Client: I have a nanobody against the sigma subunit of an animal AP complex. How does the starting design sit?

Target sequence: MLKFILLVNKQGQTRLAQYYEHPEHDRVSVERDIIRKCLAREDNQCSFLEYKNFKLVYRRYASLYFIVGVDHTENELAILELIHNIVETYDKYFDKVCELDIMFNLDKAYMILEEMVMNGRIVEMNQNRILLPIRVMDQATQ

Starting nanobody: QVQLVESGGGLVQAEGSLRLSCLVSGDTFSIAKLGWYRQAPGKQREFVARIYDEDDIYYADSVRGRFTISKDNSKKTLYLQMGSLQPEDTAVYYCRLLYRGSYWGQGTQVTVSS

Consultant: All structures and outcomes here are computed, not measured. Numbering runs sequentially along each chain, without an antibody scheme.

In CDR2, the binder's Asp53, Glu54 and Asp55 form salt bridges with target Lys10, and Asp55 also pairs with Arg60. Binder Asp56 meets target Ala62 and Ser63, while Tyr52 lies against Ser63, Cys98, Glu99 and Leu100. Binder Arg50 and Tyr58 contact the target's loop residue Lys96.

In CDR1, Lys33 touches target Cys98 and pairs with Asp101. In CDR3, Tyr99 covers the target's helical Leu100 and Phe104, and Arg100 also rests on Phe104.

Client: Should Y52I go into the affinity-maturation round?

Consultant: No; it is predicted to undermine binding severely. Binder Tyr52 fits against target Ser63, Cys98, Glu99 and Leu100, and hydrogen-bonds to Glu99. Isoleucine has neither the flat ring nor the hydroxyl, which may both matter. The variant has no reliable pose, so its contacts are unknown.

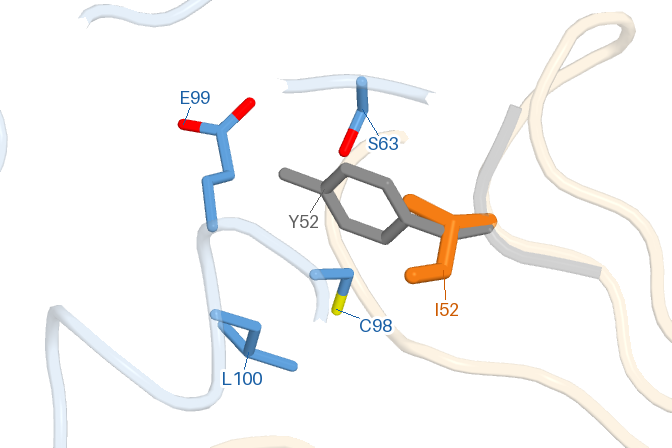
Y52I overlaid on the earlier pose by target Ser63, Cys98, Glu99 and Leu100, with the old side chain gray, the new one orange and target residues blue. Throughout, dashed lines are the polar contacts of just the one model drawn; the description keeps to bonds found in a majority of the models.

Client: Rate Y99D: helps, hurts, or neutral?

Consultant: It hurts predicted binding. The binder's CDR3 tyrosine covers target Leu100 and Phe104, whereas aspartate only grazes them. A short, charged side chain is probably a poor partner for that greasy surface. Binder Lys33 gains a hydrogen bond to the target's Phe94 backbone, but we keep the starting design.

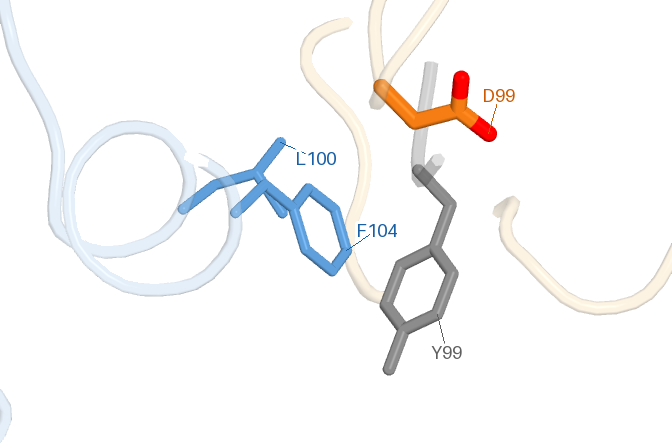
Y99D beside target Leu100 and Phe104.

Client: Tighter or looser binding after S102D?

Consultant: Tighter, by prediction, so it becomes the baseline. Neither serine nor aspartate at this CDR3 position makes lasting contact with the target, so contacts don't explain the gain. An effect on loop shape or overall charge is possible, but speculative.

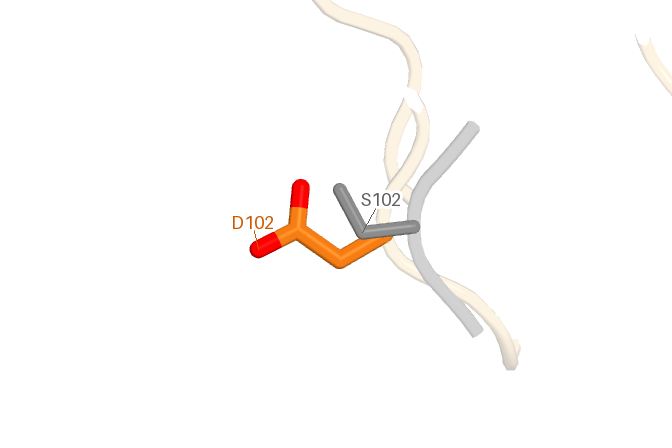
S102D, with no target residue near enough to draw.

Client: Is Y52H worth including in affinity maturation?

Consultant: No; binding is expected to be far weaker than the baseline's. Histidine keeps an aromatic ring, yet again no trustworthy pose emerges. It is smaller and more polar, and may be unable to both cover target Leu100 and reach Glu99. With isoleucine also faring badly, this CDR2 site seems to need tyrosine's combination of ring and hydroxyl.

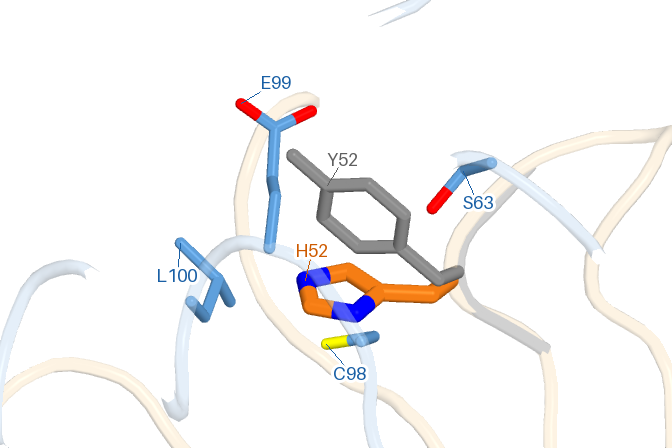
Y52H overlaid on the earlier pose, near target Ser63, Cys98, Glu99 and Leu100.

Client: How would you rate Y58W?

Consultant: Neutral in the predictions, so the baseline stands. Binder Tyr58, in CDR2, leans on target Lys96. Tryptophan keeps that contact and reaches target Tyr61, while binder Asp56 settles against Ser63. The extra contact apparently adds little.

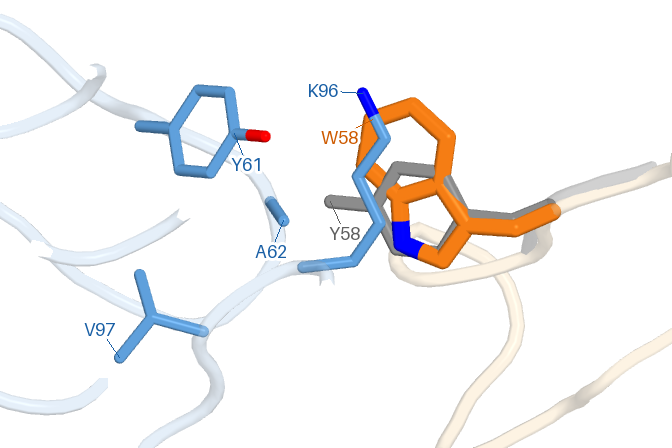
Y58W with target Tyr61, Ala62, Lys96 and Val97.

Client: Does D55E make binding tighter or looser?

Consultant: Looser, as modelled, so we leave it out. Glutamate preserves this CDR2 position's salt bridges to target Lys10 and Arg60, but neighboring binder Glu54 loses its own to Lys10. New hydrogen bonds, from binder Lys33 to the target's Phe94 backbone and from Tyr37 to Asp95, don't compensate. The extra methylene may disturb how the acidic cluster fits.

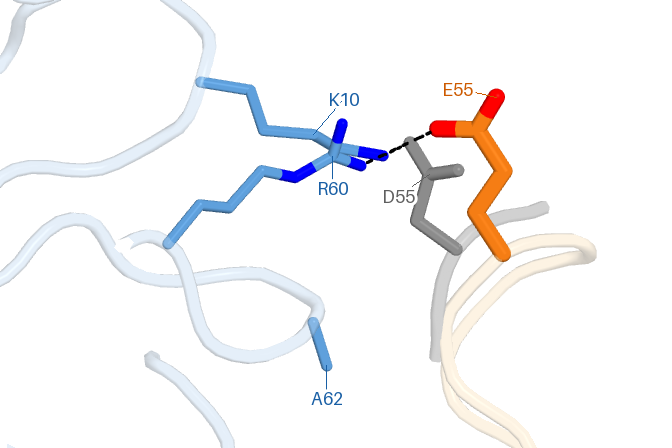
D55E with target Lys10, Arg60 and Ala62.

Client: Should L98Y go into the maturation round?

Consultant: Yes; it is predicted to boost binding, and joins S102D in the baseline. The CDR3 leucine only brushes target Leu100. Tyrosine lies against Leu100, Asp101 and Phe104 and hydrogen-bonds to Asn105, so a longer ring with a polar tip seems to suit this surface.

Binder Lys33 also gains hydrogen bonds to the target backbone at Phe94, Asp95 and Lys96. Together these apparently outweigh losing binder Arg50's bond to the Asp95 backbone and Glu54's salt bridge to Lys10.

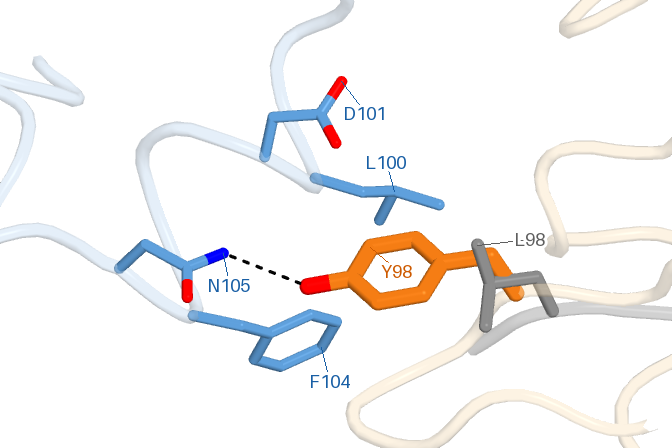
L98Y with target Leu100, Asp101, Phe104 and Asn105.

Client: Does I31L help, hurt, or do neither?

Consultant: Neither, in the predictions, so Ile31 stays. Both isomers at this CDR1 position scarcely reach target Leu100, so moving the branch point probably changes little at the interface.

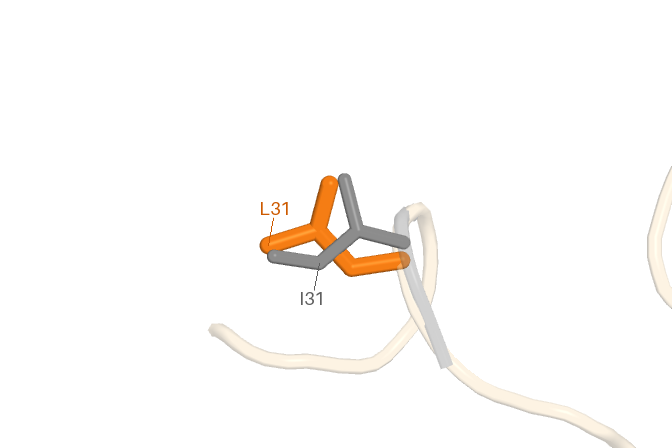
I31L, with no target residue close enough to show.

Client: Tighter or looser with Y99L?

Consultant: Much looser, by prediction, so Tyr99 stays. Leucine still contacts target Leu100 and Phe104, but binder Tyr98 comes away from both, and framework Phe47 leaves target Lys96. Hydrophobicity alone seems insufficient. The ring at binder position 99 may help seat its neighbor.

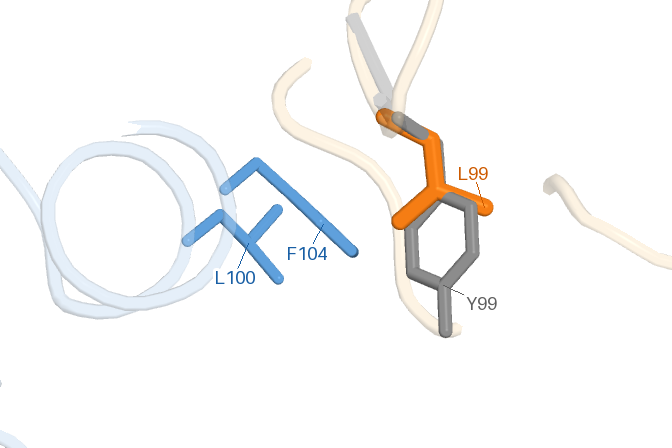
Y99L beside target Leu100 and Phe104.

Client: Does R100E belong in the maturation round?

Consultant: It's optional; predicted binding is essentially unaffected, and the baseline keeps arginine. Either CDR3 side chain rests on target Phe104. That suggests the contact uses the hydrocarbon stretch they share, with the charge mattering little.

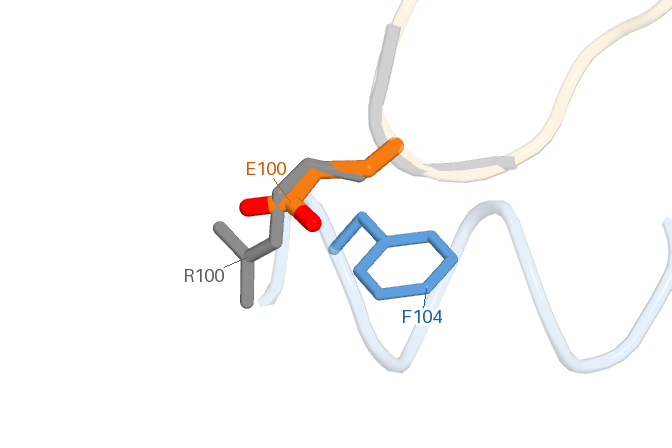
R100E next to target Phe104.

Client: What is your rating for Y99G?

Consultant: It hurts computed binding and is set aside. Without the ring, this CDR3 position only skims target Leu100, Asp101, Phe104 and Asn105. Binder Tyr98 shifts from Leu100 and Asp101 toward Asp95, and binder Asp55 loses its salt bridge to Arg60. This again suggests that the ring organizes its surroundings. Glycine costs less than leucine, though, so lost bulk cannot be the whole explanation.

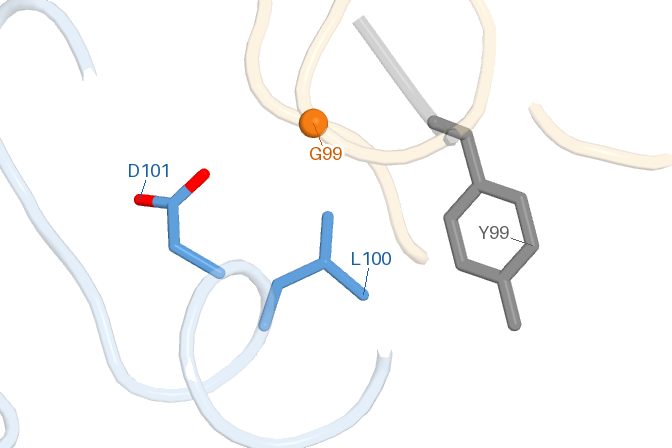
Y99G near target Leu100 and Asp101, with the old binder overlaid on the new pose.

Client: Is binding tighter or looser after R50S?

Consultant: Looser is the prediction, so we keep Arg50. This CDR2 arginine lies along target Lys96 and hydrogen-bonds to the backbone of Lys96 and Val97. Serine hardly reaches Lys96, probably because it is too short to span the gap. A new contact between binder Asp55 and target Ala62 doesn't make up for it.

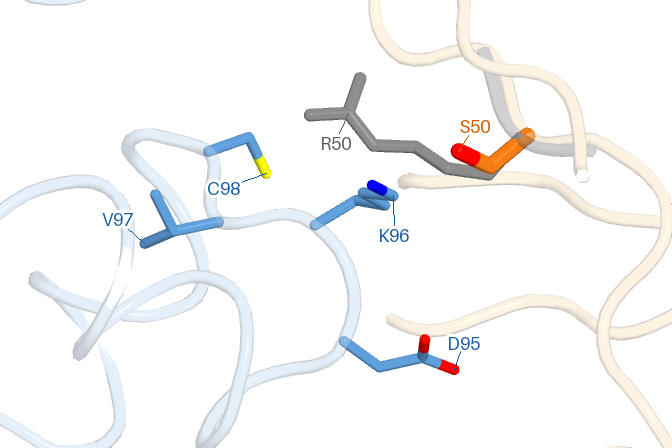
R50S with target Asp95, Lys96, Val97 and Cys98.

Client: Would you take Y58G into maturation?

Consultant: Yes; it is expected to strengthen binding, and joins S102D/L98Y in the baseline. Glycine gives up most of tyrosine's contact with target Lys96, but binder Phe47 now meets target Asp95, and Lys33 packs against Asp101.

There are costs: binder Tyr52 leaves target Ser63, Tyr98 leaves Leu100 and Asp101, and framework Arg64 approaches the similarly charged Lys96. Since tryptophan is neutral here, a ring seems unnecessary, and removing it may let the binder settle differently. The contacts alone don't establish why that is better.

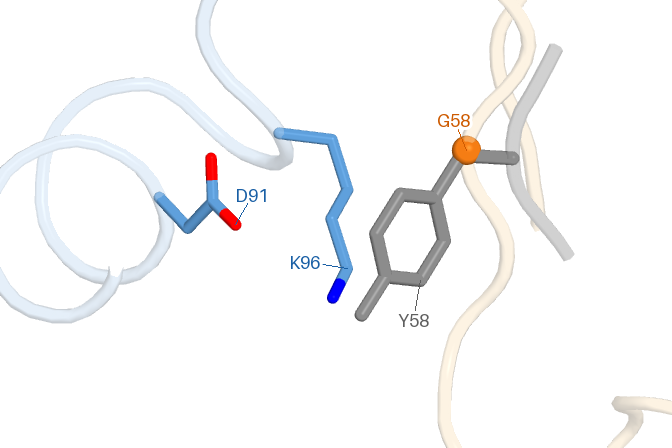
Y58G with target Asp91 and Lys96.

Client: Helps, hurts, or neutral for Y99W?

Consultant: Neutral for predicted binding, so the baseline is unchanged. Tryptophan covers target Leu100 and Phe104 as tyrosine does. Set against aspartate, leucine and glycine, this suggests that binder position 99 needs a broad aromatic face but can do without the hydroxyl.

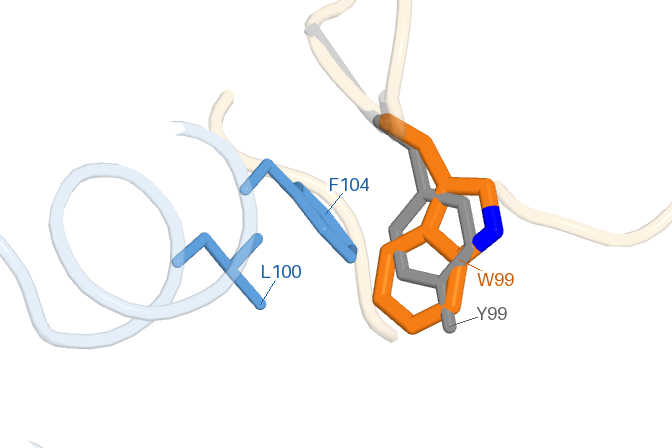
Y99W beside target Leu100 and Phe104.

Client: Tighter or looser after D53L?

Consultant: Neither, really, in the predictions, so Asp53 remains. Leucine gives up this CDR2 position's salt bridge to target Lys10 and finds no stable partner. Binder Asp55 also loses target Arg60, while Tyr52 regains Ser63. Those salt bridges may contribute little, as is common where water competes for exposed charges.

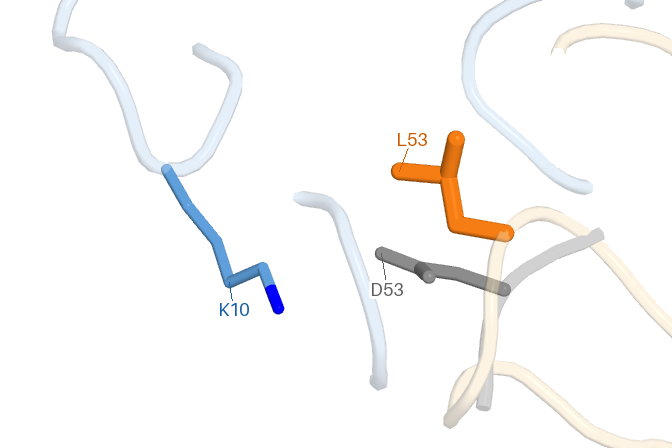
D53L near target Lys10.

Client: Which design comes out best?

Consultant: The one carrying Y58G/L98Y/S102D. It has a confidently modelled interface and is predicted to bind far better than the starting design.

Final nanobody: QVQLVESGGGLVQAEGSLRLSCLVSGDTFSIAKLGWYRQAPGKQREFVARIYDEDDIGYADSVRGRFTISKDNSKKTLYLQMGSLQPEDTAVYYCRLYYRGDYWGQGTQVTVSS

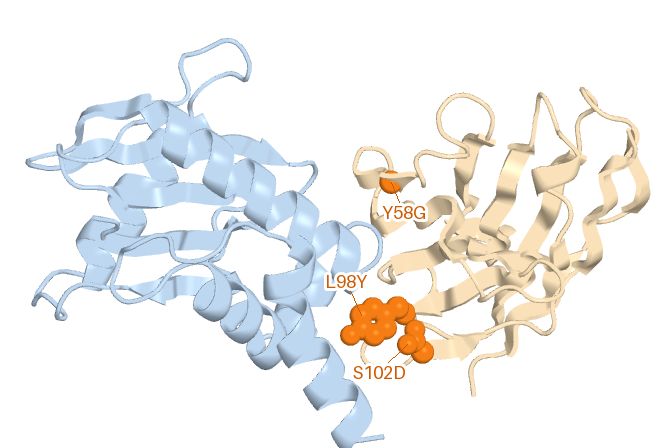
The final complex, with the target pale blue, the binder pale orange and the side chains that differ from the start as orange spheres.

Client: What does this target want from a binder?

Consultant: The predictions favor aromatic side chains against its helical patch. That means binder Tyr52 on target Cys98, Glu99 and Leu100, tyrosine or tryptophan at binder position 99 over Leu100 and Phe104, and binder Tyr98 reaching Phe104 and Asn105.

They also favor a long hydrogen-bond donor, binder Arg50, against the backbone of target Lys96 and Val97. Binder Lys33 bonds to the same stretch and pairs with Asp101, though no variant tests it. Facing target Lys10 and Arg60, aspartate is preferred to glutamate at binder position 55. Gly58 and Asp102 are favored in the binder for less certain reasons, while positions 31, 53 and 100 tolerate the edits tried.

By these predictions, avoid isoleucine or histidine at binder position 52, nonaromatic side chains at 99, shortening Arg50 and lengthening Asp55.